Client: What surface does my minibinder cover on this ImmA/IrrE family metallo-endopeptidase from Timonella senegalensis?

The target is MHNLLAHAASLGCRVYFFPMPDDWEGYFDSSDAIVINSRMTEPYQREVLAHELGHAWHGHDWRHPHDQERDERQADLYAARLLISPTEYALAEAICEHPAAIARELAISTDLVTIWQDWLHRQRIPA

The starting binder is MILEGSEELKKEIEKEFEDFFKEVESIRKEFLKKYSKNVSKRDARRLVQRKLGKPFKKFFDEKMKDKLNEIYVN

Modelled complex:
């Protein structure tokens, strides 16, 4: 968590942890405020915070939406790359290449592992 | 570093969040239903949150930001 908070500060963002309804995860105000639902587990709070930092880094703004689905994919990739060490990923993949097994080994969601794998597959340089 | 009466301020903040989420609940459910037809439940929830960004920013700026700063600054 503290590394993510330092990263938020480097982007000029203040992070607030506060209880929100169950279906809500987090919110970026398109400026300098991020709210994270404190009712979520701490590992998932980290994933949601990394996602909102992806919006902050890309400058995603509800006032100038181009493609909300693309914006979400960009924020998810940012989160995956922020939370997943390439070295630790390679070690986990060498044990078992199934996304769910890698996710358990890395203690992150299978969704982020899948996003990471799709990104890695698209790289010009072969693995 | 905790302000005197911070428990009352936290309750006030919680009530303001609750009132806001009640206000937007019908539109949130409508968008969630619409998006869930084409994407996962996880992705649908996040798209809905982006659709509610404008009303959330207005609510946050007007009702919440200063109160949250009082709790976290002290």
């Amino acid at each position: 968590m503290h590394n993510l908070l330092a990263h938020a500060a480097s982007l000029g963002c203040r992070v607030y942890f506060f209880p929100m309804p169950d279906d809500w995860e987090g919110y970026f105000d398109s400026s300098d405020a991020i709210v994270i639902n404190s009712r979520m587990t701490e590992p998932y709070q980290r994933e949601v915070l990394a996602h909102e930092l992806g919006h902050a880094w890309h400058g995603h703004d509800w006032r100038h939406p181009h493609d909300q689905e693309r914006d979400e994919r960009q924020a998810d990739l940012y989160a995956a790359r922020l939370l997943i060490s390439p070295t630790e990923y390679a070690l986990a993949e060498a044990i078992c290449e199934h996304p769910a097994a890698i996710a358990r080994e890395l203690a992150i969601s299978t969704d982020l592992v899948t996003i990471w794998q799709d990104w890695l597959h698209r790289q010009r340089i072969p693995a | 570093m905790i302000l005197e009466g911070s428990e009352e301020l936290k309750k006030e903040i919680e009530k303001e969040f609750e009132d806001f989420f009640k206000e937007v609940e019908s539109i949130r459910k409508e968008f969630l239903k619409k998006y869930s037809k084409n994407v996962s439940k996880r992705d649908a929830r996040r798209l809905v949150q982006r659709k509610l960004g404008k009303p959330f920013k207005k609510f946050f700026d007007e009702k919440m930001k200063d109160k949250l700063n009082e709790i976290y600054v002290n």

Consultant: Its two helices cover the target's aromatic strand residues Y16, F18 and Y27, the loop around W24, and an acidic helical patch including E72 and D76. Every structure and every gain, loss or tie here is computed, not measured. Changes are always in the binder, and the partners I name belong to the target.

Client: How does Q to S at position 49, in the second helix, fare?

Consultant: Q49 rests on W24 and hydrogen-bonds to the backbone of E25 and G26. The mutant ranks about the same, so the parent sequence stays. Serine only grazes W24, G26 and Y27, suggesting those hydrogen bonds are dispensable.

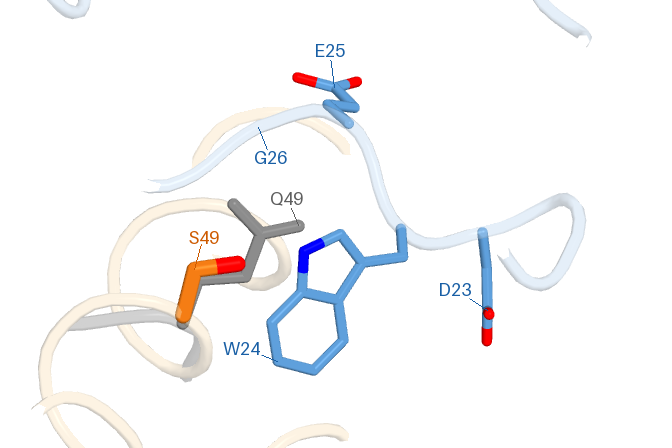
Q to S at position 49 near target W24, E25 and G26, with the old side chain gray, the new orange and target residues blue. Throughout, dashed lines are the polar contacts of just the one model drawn; the text follows the consensus of the predictions, so the two can differ.

Client: What about R to W at position 28, Q to H at 49 and K to I at 54?

Consultant: Besides Q49's contacts, R28 in the first helix pairs with D23 and touches W24, while K54 lies against W62. This ranks worse. Tryptophan meets P21 and D23, histidine bonds to D23's backbone, and isoleucine keeps W62. The lost salt bridge may matter, but no change is isolated.

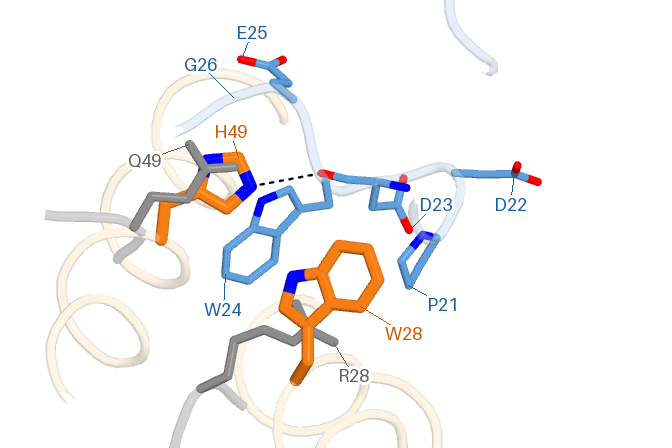
The changes at 28 and 49 beside target P21, D23 and W24.

Client: And K to Q at position 57?

Consultant: K57, in the second helix, pairs with D29, touches W62 and makes a backbone hydrogen bond to Y27. The mutant ranks far better and becomes the parent sequence. Glutamine retains only W62, while binder F17, R28 and L32 gain packing. Perhaps a neutral residue sits more comfortably near the target's positive R63, though the contacts don't fully explain the gain.

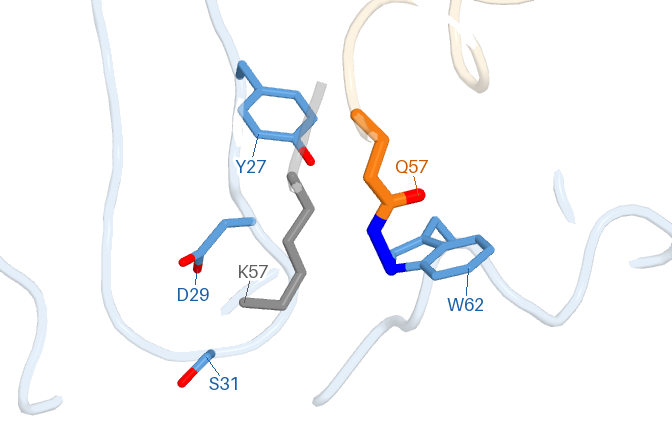
K to Q at position 57 with target Y27, D29 and W62.

Client: Suppose I combine K to W at position 10, Q to M at 49 and Y to D at 72?

Consultant: K10 in the first helix touches F18, Q49 holds the W24 loop, and Y72 in the tail lies on R14 and Y16. Together they rank far worse. Tryptophan keeps F18, methionine meets W24 and Y27, and aspartate pairs with R14. The first helix loses packing on P19, P21 and D23, which may contribute.

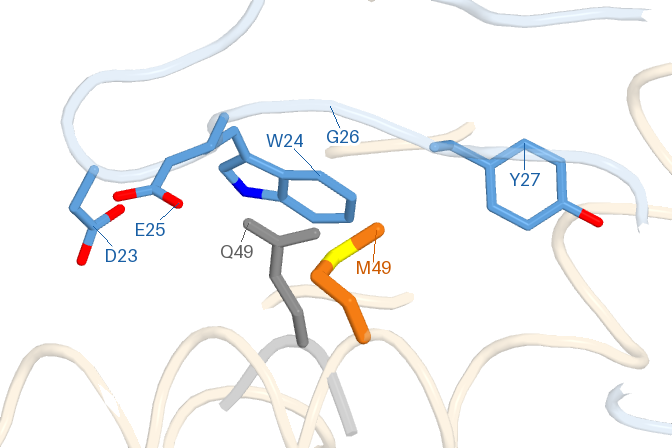
Q to M at position 49 near target W24 and Y27.

Client: How about R to Y at position 28, R to K at 42, F to R at 60 and K to H at 65?

Consultant: R28 pairs with D23. Along the second helix, R42 pairs with D76 and D111, F60 covers Y27, D29 and V35, and K65 pairs with D29. The result ranks far worse, and no reliable binding arrangement emerges. Disturbing several charge pairs and an aromatic contact at once may be too much.

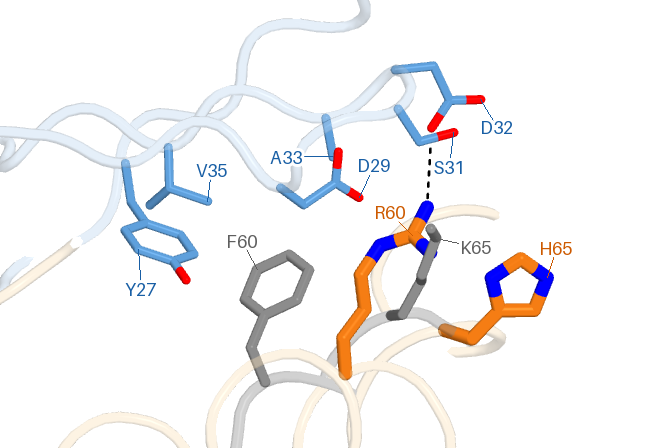
The changes at 60 and 65 near target Y27, D29 and V35.

Client: What of Q to F at position 49, G to Q at 53 and F to Y at 60?

Consultant: Q49 and F60 sit as before, and G53, between them, has no lasting partner. This mutant ranks better and is carried forward. F49 lies against W24 and Y27, Q53 hydrogen-bonds to Q68, and Y60 keeps Y27 while hydrogen-bonding to D29. Aromatic packing and added polar contacts plausibly share the credit.

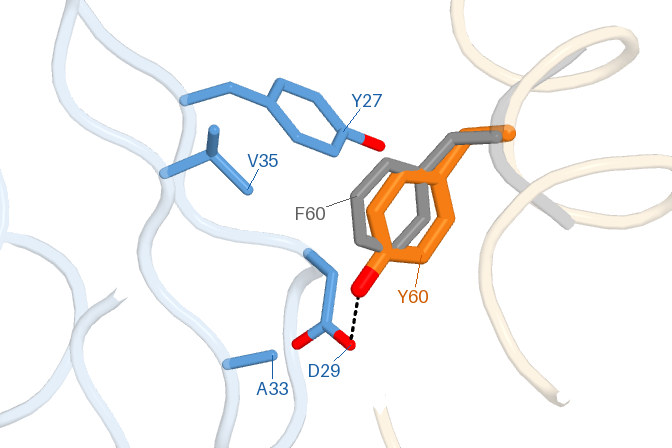
F to Y at position 60 beside target Y27 and D29.

Client: In the first helix, what about G to L at position 5, K to R at 10, F to L at 17 and D to K at 19?

Consultant: G5 and D19 lack regular partners, K10 now just brushes F18, and binder F17 contacts F18, M20 and V35. The combination ranks better, giving a new parent sequence. R10 settles on F18, L17 keeps F18 and M20, and binder M64 picks up V35. L5 and K19 make no lasting contact, though both might stabilize the helix.

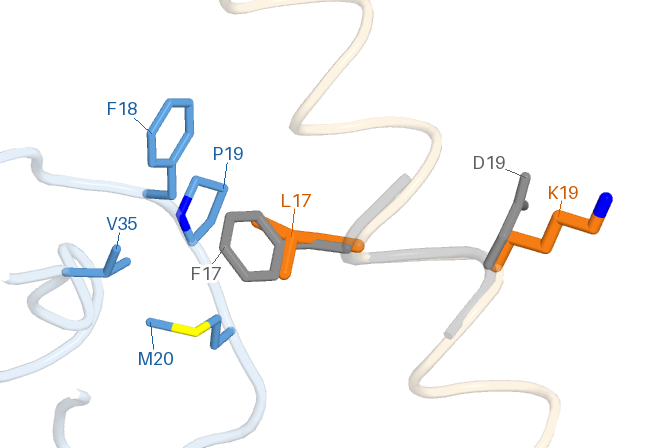
The changes at 17 and 19, with target F18, M20 and V35.

Client: And V to I at position 48?

Consultant: V48, in the second helix, has no consistent target contact. The mutant ranks worse. Isoleucine skims D23 and W24; its extra bulk might crowd that loop, but the contacts offer no clear cause.

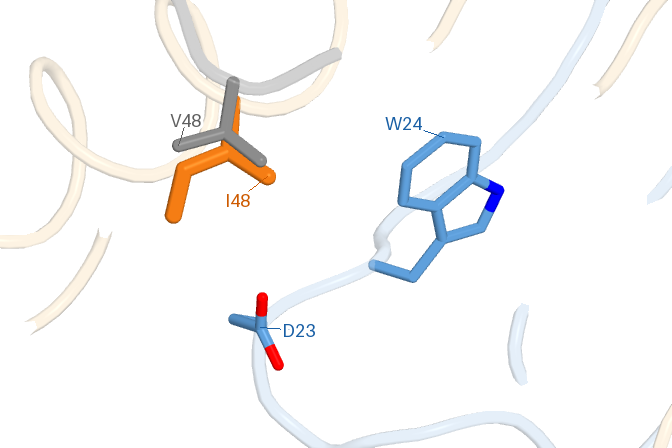
V to I at position 48 near target D23 and W24.

Client: What does I to L at position 71 do?

Consultant: I71, in the tail, leans on Y16. The ranking is essentially unchanged, and isoleucine stays. Leucine also reaches Y16, so either greasy shape seems acceptable.

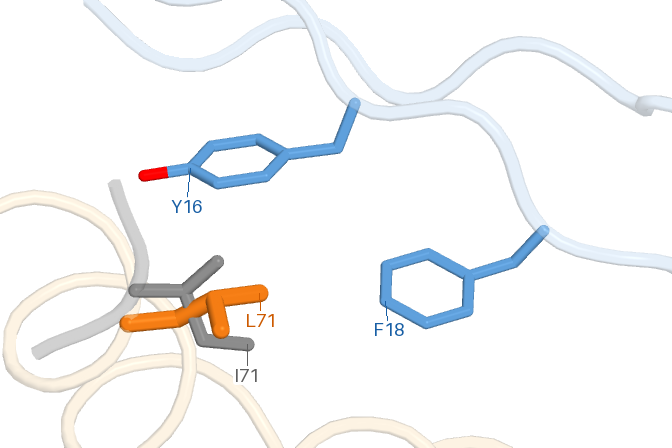
I to L at position 71 by target Y16 and F18.

Client: Take S to K at position 6, F to S at 49 and R to M at 50.

Consultant: S6 makes no regular contact, F49 covers W24 and Y27, and R50 pairs with E69. That set ranks worse. K6 finds no partner, serine scarcely reaches W24, and methionine rests on Q68. Losing aromatic packing, the salt bridge or both is the likely cost.

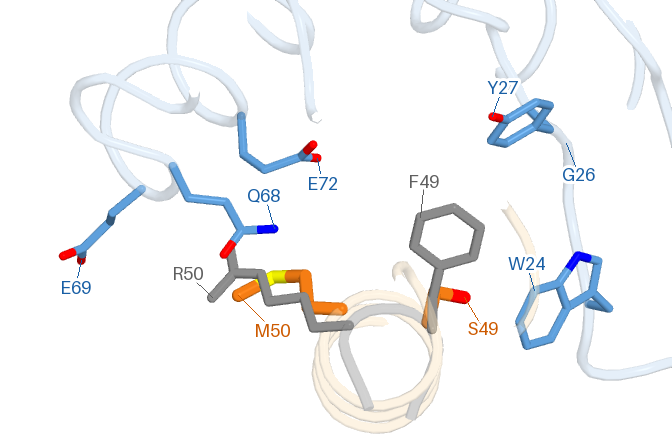
The changes at 49 and 50 with target W24, Y27, Q68 and E69.

Client: And L to R at position 68?

Consultant: L68, late in the second helix, nestles against Y16 and F18, its backbone bonded to Y16. Arginine ranks worse. It pairs with D29 and D32 and touches Y16 and A33, but loses F18 and the backbone bond. New salt bridges apparently cannot replace leucine's fit on this strand.

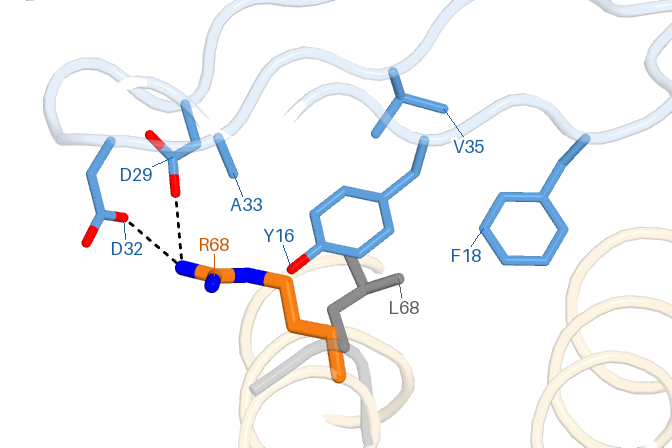
L to R at position 68 among target Y16, F18, D29 and D32.

Client: What about L to M at position 32, I to L at 71 and Y to D at 72?

Consultant: L32 in the first helix touches D23, I71 touches Y16, and Y72 no longer has a steady partner. The mutant ranks level with the parent sequence, which stays. M32 and L71 loosen their contacts, while D72 pairs with R14 and hydrogen-bonds to Y16. Gains and losses may cancel.

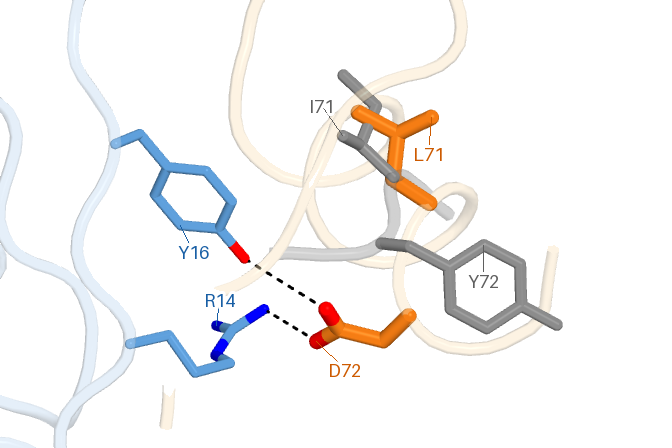
The changes at 71 and 72 near target R14 and Y16, with the old binder overlaid on the new pose.

Client: Now L to F at position 17, Q to D at 53 and V to L at 73?

Consultant: L17 contacts F18 and M20, Q53 contacts W62 and Q68, and V73 in the tail lies on R14 and Y16. These rank worse. Phenylalanine keeps both partners, but aspartate hardly reaches Q68 and L73 loses its hold, so those two are likelier causes.

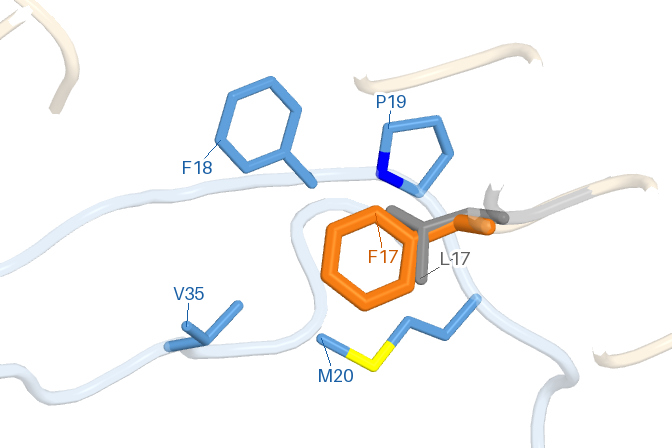
L to F at position 17 beside target F18 and M20.

Client: And R to K at position 10 alone?

Consultant: R10 lies against F18. The ranking hardly moves, and arginine is kept. Lysine touches F18 too, so either long side chain seems to serve.

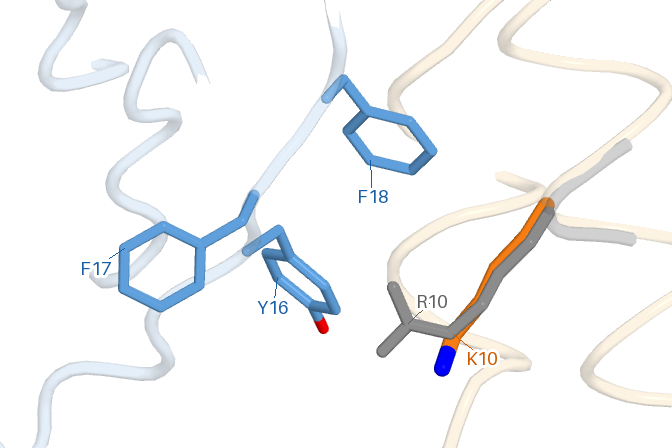
R to K at position 10 near target F18.

Client: How do R to K at position 42, M to S at 64 and L to F at 68 fare?

Consultant: R42 bridges D76 and D111, M64 in the second helix touches V35, and L68 sits on Y16 and F18. They rank far worse, leaving the binder's placement uncertain. Lysine may bridge two carboxylates less well, or the hydrophobic fit may suffer; the causes cannot be separated.

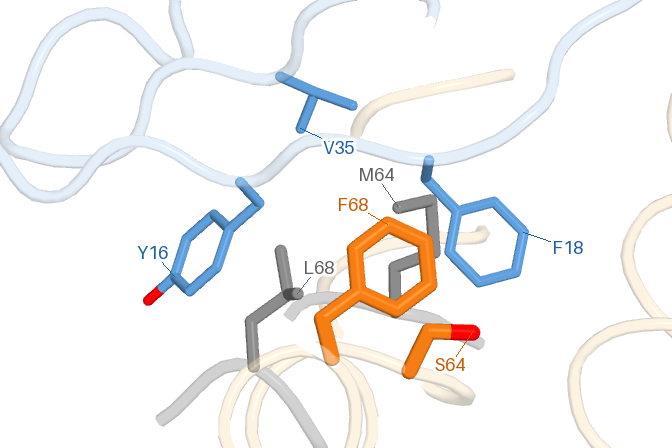
The changes at 64 and 68 with target Y16, F18 and V35.

Client: What about E to V at position 14, L to V at 17, F to W at 21 and R to V at 28?

Consultant: These first-helix residues line the target from F18 to W24, with F21 on M20, P21 and W24. The mutant ranks far worse, and no dependable complex is predicted. Valine is short and favors helices poorly, so this face may lose both reach and shape.

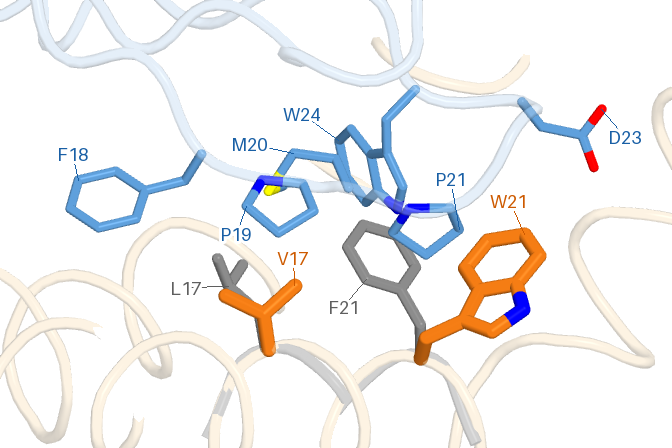
The changes at 17 and 21 along target F18, M20, P21 and W24.

Client: And R to E at position 10, L to V at 17, R to Q at 42 and L to E at 52?

Consultant: R10 and L17 share F18, R42 holds D76 and D111, and L52 in the second helix rests on W24. This ranks far worse. E10 keeps F18, but V17 retains only M20, Q42 forfeits the salt bridges, and E52 leaves W24. Weakening several anchors together probably explains it.

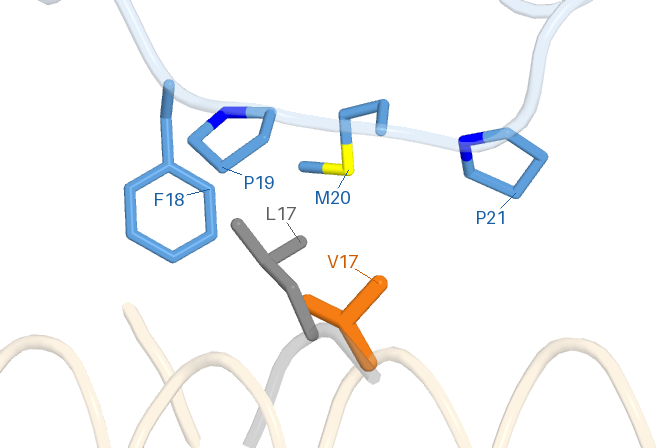
L to V at position 17 near target F18 and M20.

Client: Which design comes out on top?

Consultant: The parent sequence carrying L5, R10, L17, K19, F49, Q53, Q57 and Y60. It ranks far better than the start, with a confidently predicted interface.

Its sequence is MILELSEELRKEIEKELEKFFKEVESIRKEFLKKYSKNVSKRDARRLVFRKLQKPFQKFYDEKMKDKLNEIYVN

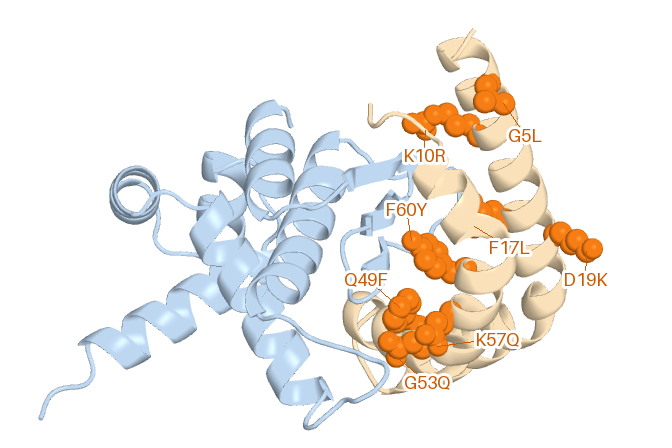
The final complex, with the target pale blue, the binder pale orange and side chains that differ from the start as orange spheres.

Client: So what does this target want from a binder?

Consultant: The predictions favor hydrophobic cover for its aromatics: binder L17 and L68 on F18, and F21, F49, L52 and F56 around W24. Toward Y27, W62 and Q68, they favor neutral hydrogen-bonding side chains, namely Y60, Q53 and especially Q57, the one gain traced to a single change. Arginines at 28, 42, 45, 46 and 50 complement the acidic residues. Every mutant replacing R28, R42 or R50 ranks worse, though always alongside other changes.

Positions 10 and 71 tolerate conservative swaps. The predictions argue against lysine at 57, isoleucine at 48 and arginine at 68, and more tentatively against valine at 17 or acids at 52 and 53.